# Mutating a nanobody against a putative pterin-4-alpha-carbinolamine dehydratase

The target was a bacterial protein annotated as a putative pterin-4-alpha-carbinolamine dehydratase. The site comprised its N-terminal tail and the exposed faces of two helices, one near each end of the chain. The binder was a 113-residue nanobody. All structures and binding effects described here, however plausible, were computed rather than measured.

Target sequence: MARMNERQIAAALRSLRGWKRDGGSFRRTFRRKDFAAAMGFVQSVALLAERMDHHPDIDIRWNTVTLVLSTRSEGGITHRDVDLAERINSLS

Starting nanobody: DVQLVESGGGLVQPGGSLRLSCAASESISGIVLMAWYRQGPGEQRELVAVILKDGIADYADSVKGRFTISRDNAKNMVYLLMSNLRPEDTAVYYCNRIDGGPWGQGTQVTVSS

Structure prediction before any mutation:
């Protein structure tokens, strides 16, 4: 399916706790106890992403992980980004 | 894991209509996206329609204006109303979360004169 329109994105965000819109992307920052916990979280995200064949940008700064989701082939946010965000929220 | 059982398929003439049903084993009210997929003979499974938990829907271009997805969170049901069916809509139809698994058996829709 193609890129979501503004109405669809707004509706999805109301259901995606902690995620915010950043231009053509969803963004959320996760803080963990320490570096090992952050890396464990990243590994769980990687397994989800690989299963879905849909991968976030991941920025790791000690105990803090920032995830950015978009669908580059569509030039914006798609339902795949929504689904990945929801599944990431279910990891903890 | 949510178990999903699809039903409502059948043989129909071109231009006809069918209503597919998807019964979930657990509550779907907390699931952000539910979807219908289809898989034609020798083809990959494709996403046909999606619906957010608040009822906002989107469709593949090939079915826009002909198909309507809906969900009844109280009954744990997802529906696909298909109108003006064409031979190319012939496929096994599956209900699931986006890119989810496991898949049910699906329900066969055959559009033939």
């Amino acid at each position: 399916m193609a890129r979501m329109n503004e109405r669809q994105i707004a509706a999805a965000l109301r259901s995606l706790r902690g995620w915010k819109r950043d231009g053509g992307s969803f963004r959320r920052t996760f803080r963990r106890k320490d570096f090992a916990a952050a890396m464990g979280f990243v590994q769980s995200v990687a397994l989800l992403a690989e299963r879905m064949d849909h991968h976030p940008d991941i920025d790791i700064r000690w105990n803090t992980v920032t995830l950015v989701l978009s669908t580059r082939s569509e030039g914006g946010i798609t339902h795949r980004d929504v689904d990945l965000a929801e599944r990431i929220n279910s990891l903890s | 894991d949510v178990q999903l059982v699809e039903s409502g398929g059948g043989l129909v003439q071109p231009g006809g209509s069918l209503r597919l049903s998807c019964a979930a084993s657990e509550s779907i009210s907390g699931i952000v996206l539910m979807a219908w997929y289809r898989q034609g003979p020798g083809e990959q499974r494709e996403l046909v329609a999606v619906i957010l938990k608040d009822g906002i829907a989107d469709y593949a271009d090939s079915v826009k204006g002909r198909f309507t997805i809906s969900r009844d969170n109280a009954k744990n049901m997802v529906y696909l109303l298909m109108s003006n069916l064409r031979p190319e809509d012939t496929a096994v139809y599956y209900c699931n979360r986006i890119d989810g698994g496991p898949w049910g058996q699906g329900t066969q829709v055959t559009v033939s004169s």

Residues are numbered sequentially along each chain, without an antibody numbering scheme. Every mutation was made in the binder, and each mutant was built from and compared with the best design so far, termed the reference.

## The CDR loops across both helices

For V50Y+R97Y, the prediction was looser binding. Binder V50 had rested against target M1 and H79, while binder R97 had formed a salt bridge with target E86. The mutant could not be placed reliably on the target. Either crowding by the tyrosine at 50 or the loss of charge at 97 could have been responsible.

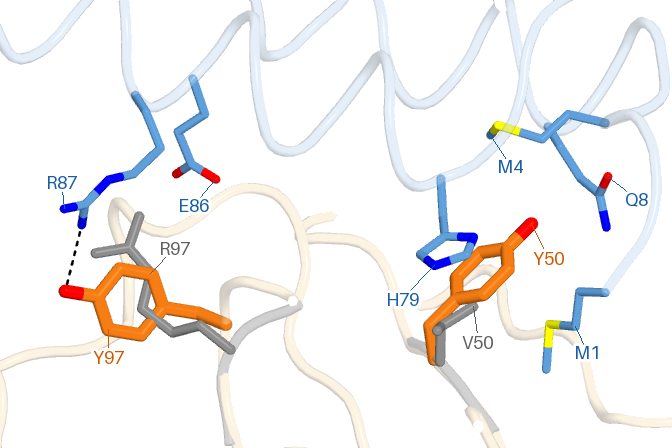
V50Y+R97Y near target M1, H79, E86 and R87, with old side chains in gray, new ones in orange and target residues in blue. The close-ups each come from a single predicted structure, whose polar contacts are dashed; some don't hold up in repeat predictions, and the text doesn't count them.

I31V+L52S was judged unfavorable for predicted binding. Binder I31 had only grazed target E86, whereas binder L52 had covered target A11 and A12. No dependable pose emerged. Serine would cover those small nonpolar residues poorly, although its effect was not separated from that of I31V.

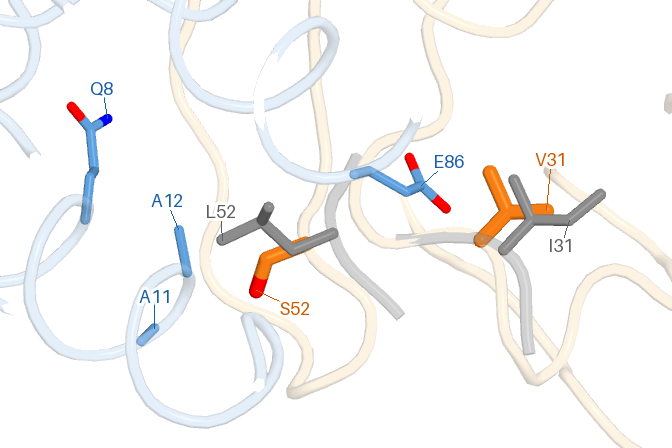
I31V+L52S beside target Q8, A11, A12 and E86.

Modeling suggested that, upon I98V, the binder retained its affinity. Valine kept the contact with target D83, though the backbone hydrogen bond to target R87 disappeared. Neither that bond nor the extra methyl group seemed essential. The starting design remained the reference.

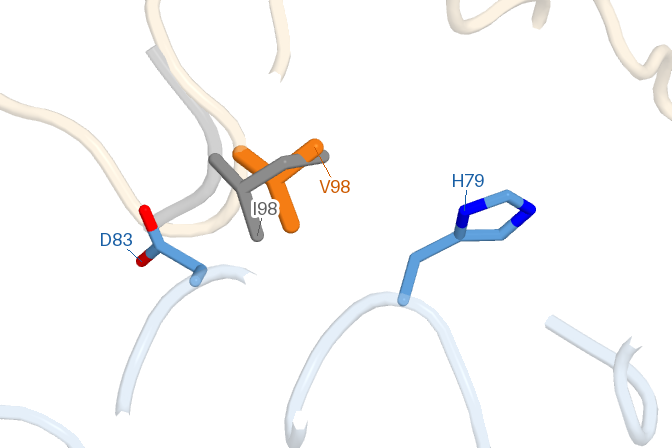
I98V beside target H79 and D83.

Relative to the reference, V32T+R97E was predicted to disfavor complex formation strongly. Binder V32 had nestled among target S15, V82 and E86, with a backbone hydrogen bond to E86. Threonine brought a hydroxyl into this contact, and glutamate at 97 put a negative charge where arginine had paired with E86. Both were plausible liabilities, but the model found no trustworthy arrangement to examine.

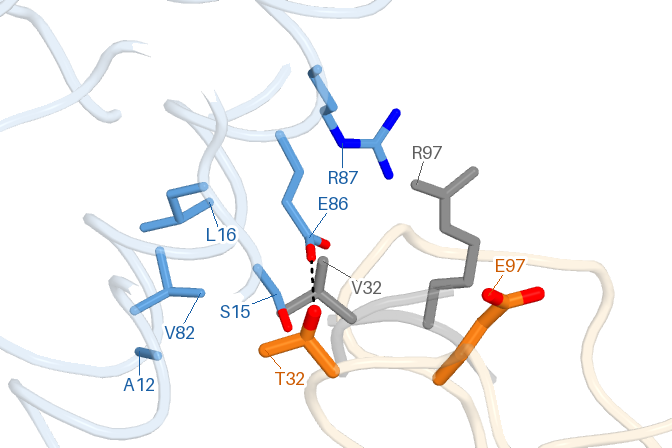
V32T+R97E with target S15, V82, E86 and R87.

As a result of V32L+L33I, computed affinity decreased sharply, and the pose became uncertain. Binder L33 had lain against target H79 and V82, next to the V32 contact. Both mutations preserved hydrophobicity while altering branching, which suggested that shape mattered in this part of CDR1.

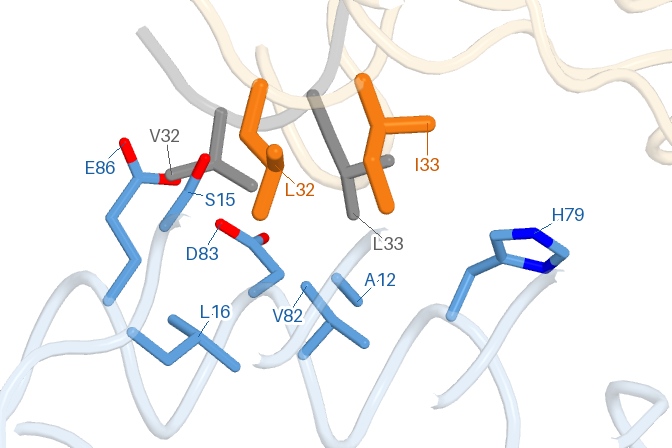
V32L+L33I facing target S15, H79, V82 and E86.

The verdict on V32I+G101E was improved predicted binding. Isoleucine kept the valine's contacts and backbone hydrogen bond and also reached target L16, perhaps by adding length while staying beta-branched. Position 101 had no lasting target contact before or after. Elsewhere, the backbone of binder D99 gained a hydrogen bond to target R87, and binder L52 lost touch with target A11. The mutations were carried forward together in the new reference, their separate contributions unknown.

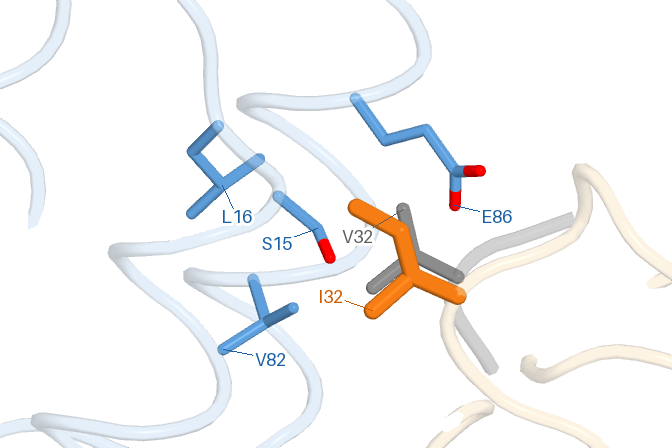
V32I among target S15, L16, V82 and E86.

With L33P+G100N, the binder was expected to bind far more loosely, and no convincing complex was obtained. Proline removed the leucine that had covered target H79 and V82, and may also have distorted the CDR1 backbone. Binder G100 had merely brushed target R87, but losing its flexibility could have contributed.

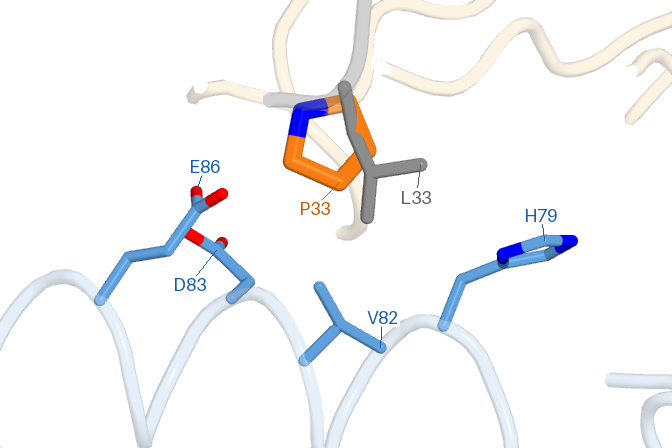
L33P near target H79, V82, D83 and E86.

## CDR2 and the target's N-terminal region

V50I counted as a loss for predicted binding. Despite its greater size, isoleucine made only marginal contact with target M1 and H79, against which valine had sat closely. Binder L52 regained target A11, apparently without compensating. This single mutation suggested that position 50 had little room for added bulk.

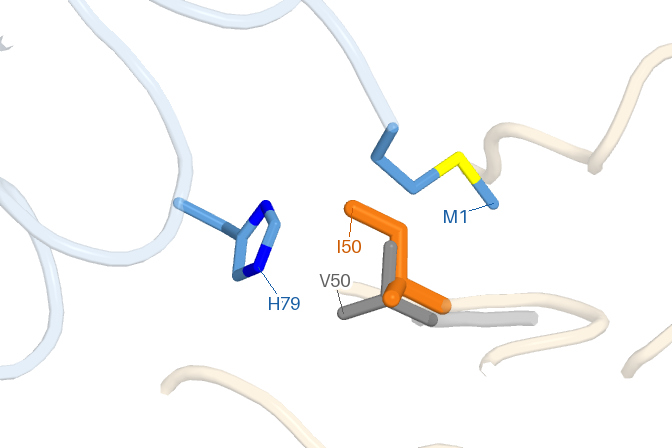
V50I beside target M1 and H79.

Modeling indicated that, upon I32M+L52Y, the binder lost much of its affinity. Binder I32 had occupied the patch formed by target S15, L16, V82 and E86, and binder L52 had touched target A12. The mutant's position was unresolved. A long, flexible methionine or a broad aromatic ring may have fitted these surfaces poorly.

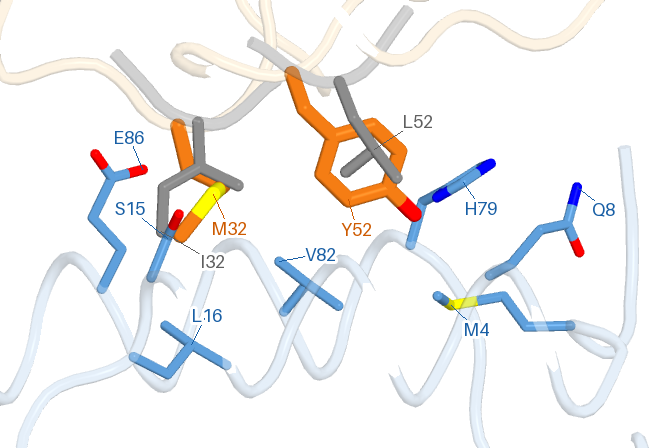
I32M+L52Y with target Q8, S15, L16, V82 and E86.

Against the reference, I32H+D54T appeared in the model to hinder complex formation severely. Histidine placed a polar ring at the aliphatic position beside target L16 and V82, while threonine removed the charge that binder D54 had paired with target R14. Without a reliable pose, the damage could not be apportioned.

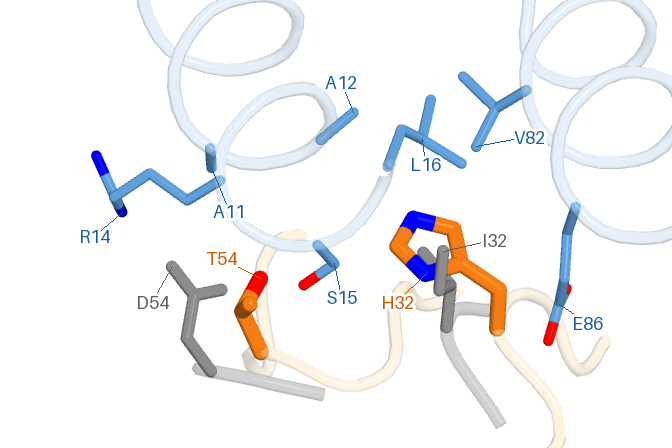
I32H+D54T near target R14, S15, L16, V82 and E86.

Following D58Q, predicted affinity increased greatly. The aspartate had contacted target M1, Q8 and H79. Glutamine kept M1 and Q8 and formed hydrogen bonds to the backbone of target A2 and R3. Its longer side chain ends in an amide that can both donate and accept hydrogen bonds, which probably suited the exposed backbone of the tail. Binder L52 recovered target A11, while salt bridges from binder R97 to target D83 and from binder D99 to target R80 were lost. This mutant became the reference.

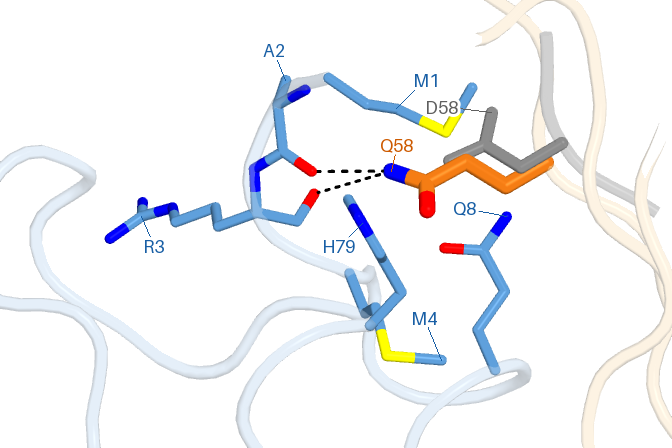
D58Q alongside target M1, A2, R3, Q8 and H79.

For A57P+G100D, the overall finding was better computed binding. Binder position 57 kept its backbone hydrogen bond to target Q8, position 100 still only skimmed target R87, and binder D99 lost its backbone bond to R87. These contacts did not explain the gain, though proline may have stiffened CDR2 in a suitable shape. Both mutations entered the reference.

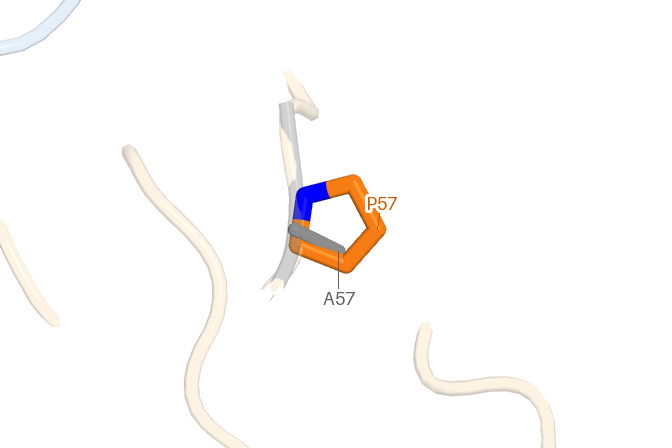
A57P, with no target residue near enough to be drawn.

## CDR3, the charged helix and accompanying CDR2 positions

In the case of P57W+I98R, the prediction was much looser binding. Tryptophan retained the backbone hydrogen bond to target Q8. Binder I98 had lain against target H79 and D83, with a backbone bond to R87; arginine gave up H79 and that bond, pairing with D83 but pressing against the like-charged R87. Binder D100 also gained a salt bridge with target R51. The new ion pairs seemingly failed to offset repulsion, lost nonpolar contact or the removal of proline.

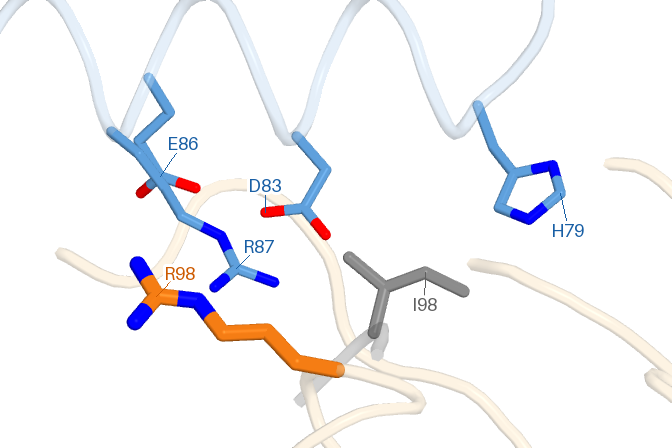
I98R among target H79, D83, E86 and R87.

L52Q+I98D was rated a large setback for predicted binding. Glutamine at 52 stayed against target A11 and A12 and added hydrogen bonds to the backbone of target Q8 and A12. Aspartate at 98 lost target H79 and sat beside the like-charged target D83. Binder D100 and E101 both gained salt bridges with target R87, yet repulsion and the loss of hydrophobic side chains probably outweighed the added polar contacts.

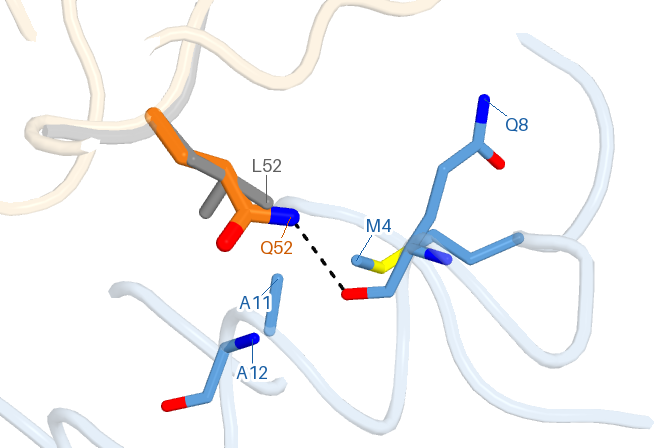
L52Q beside target Q8, A11 and A12.

The calculations suggested that, upon Q58D+D99Y, the binder lost a great deal of affinity. Aspartate at 58 touched only target M1, surrendering Q8 and the backbone bonds to A2 and R3. Binder D99, paired with target R80 again in this reference, became a tyrosine that leaned on R80 and hydrogen-bonded to it. The earlier D58Q result made the reversal at 58 the likelier cause, without clearing D99Y.

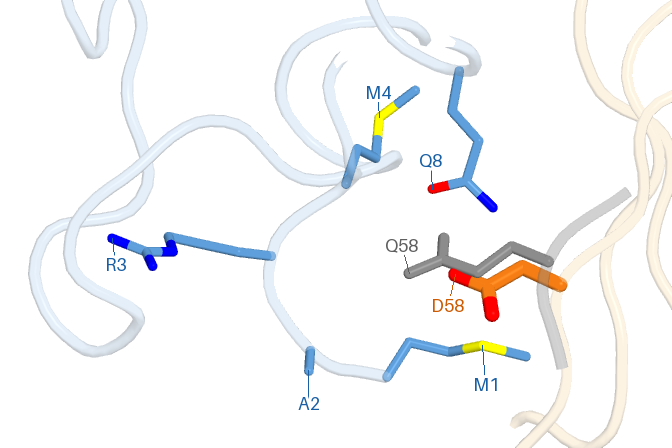
Q58D near target M1, A2, R3 and Q8.

Compared with the reference, D100G+E101K left predicted complex formation essentially unaffected. Binder position 100 remained at the edge of target R87, and 101 still had no steady partner. Binder D99 regained its backbone bond to R87, while binder Q58 lost its bond to target R3. Negative charge here seemed dispensable, hinting that proline had mattered more in A57P+G100D. The reference was kept.

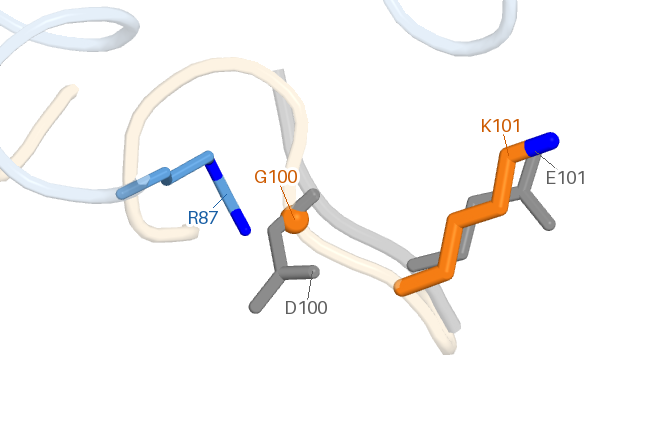
D100G+E101K near target R87.

## CDR2 and CDR1 along the N-terminal helix and tail

With V50S+I56F, computed affinity fell steeply. Binder V50 had touched target M1, and binder I56 had rested on target Q8 and A11. The mutant had no well-defined binding pose. Serine may have offered the methionine too little nonpolar surface, or phenylalanine may have been too large to lie along the helix.

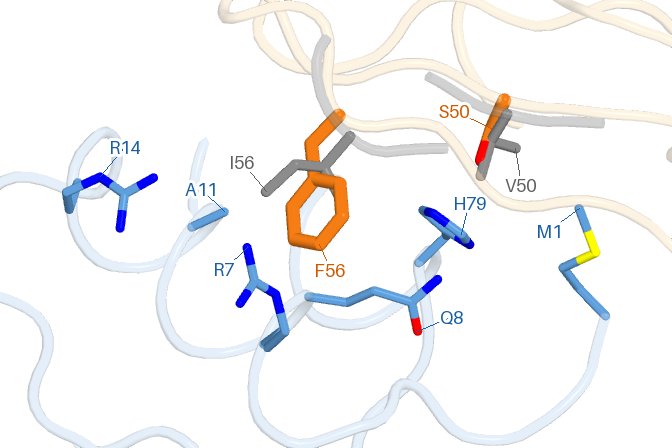
V50S+I56F with target M1, R7, Q8, A11 and H79.

The conclusion for Q58N+Y59L was much poorer predicted binding. Asparagine at 58 kept target M1 but lost Q8 and the backbone bonds to A2 and R3, while binder position 59 remained marginal to M1. Binder L52 lost target A11, and binder D100 paired with target R87. As asparagine is a shortened glutamine, reach appeared to matter as well as the amide, although Y59L could have contributed.

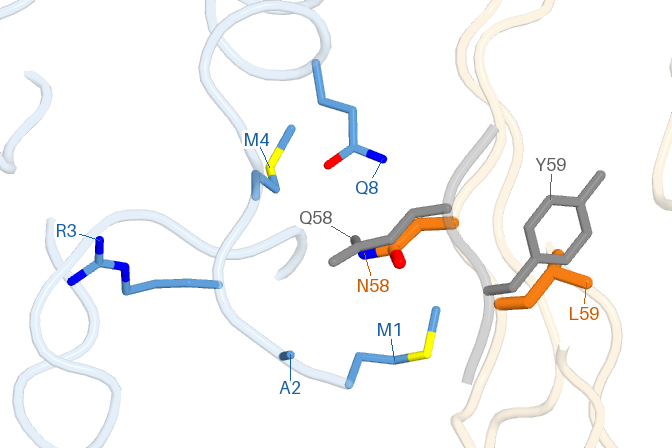
Q58N+Y59L beside target M1, A2, R3 and Q8.

For I32V+D54N, the prediction was tighter binding. Valine at 32 gave up target L16 but kept S15, E86 and the backbone hydrogen bond. Asparagine at 54 exchanged the salt bridge with target R14 for glancing contact with A11 and R14. Elsewhere, binder L52 lost target Q8, binder D100 formed a salt bridge with target R87, and binder D99 no longer lay close to the like-charged target D83. Those electrostatic shifts might have helped, but both had also occurred with L52Q+I98D, so the cause remained unclear. This mutant became the reference.

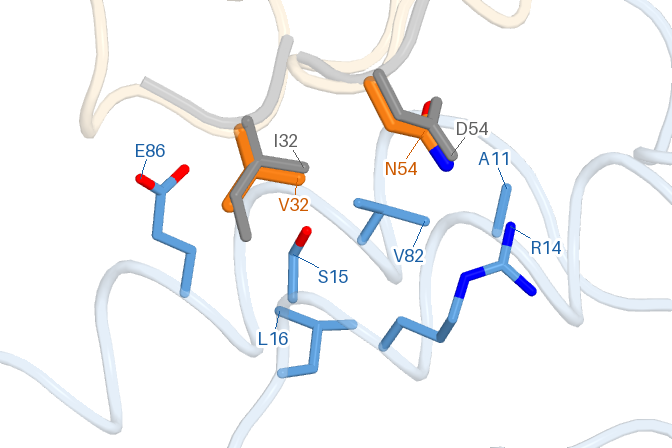
I32V+D54N with target A11, R14, S15, L16 and E86.

## What the target favored in a binder

The best design overall carried D54N+A57P+D58Q+G100D+G101E, with position 32 returned to valine. It was predicted to bind far better than the starting nanobody, through a confidently modeled interface.

Final nanobody: DVQLVESGGGLVQPGGSLRLSCAASESISGIVLMAWYRQGPGEQRELVAVILKNGIPQYADSVKGRFTISRDNAKNMVYLLMSNLRPEDTAVYYCNRIDDEPWGQGTQVTVSS

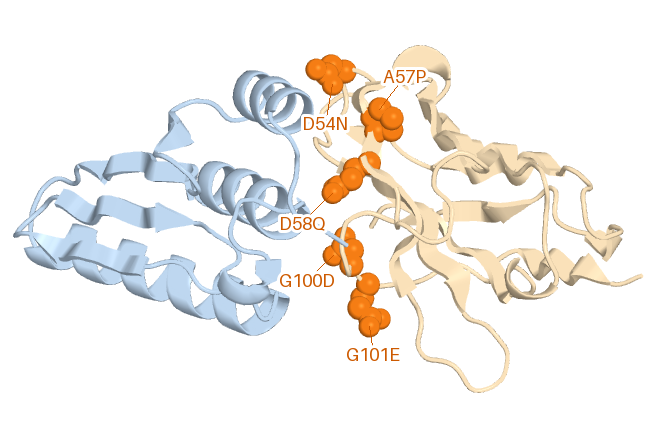
The whole final complex, with the target in pale blue, the binder in pale orange and side chains that differ from the start as orange spheres.

The predictions most clearly favored glutamine at binder position 58, long enough to hydrogen-bond with the backbone of the target's tail. They also favored closely fitted aliphatic side chains: valine or isoleucine at 32 against target S15 and E86, leucine at 33 over H79 and V82, valine at 50 beside M1, leucine at 52 and isoleucine at 56 along the N-terminal helix, and isoleucine or valine at 98 by D83. Arginine at 97, paired with target E86, and proline at 57 also belonged to the preferred design. Apart from positions 50, 58 and 98, these preferences rested on paired mutations.

The predictions argued against shortening the side chain at 58 or enlarging the one at 50. More tentatively, they disfavored aromatic or polar replacements at the aliphatic positions, and either charge at 98, between target D83 and R87. Negative charge at binder positions 54, 100 and 101 appeared optional, and added salt bridges did not rescue mutants that had given up close-fitting contacts.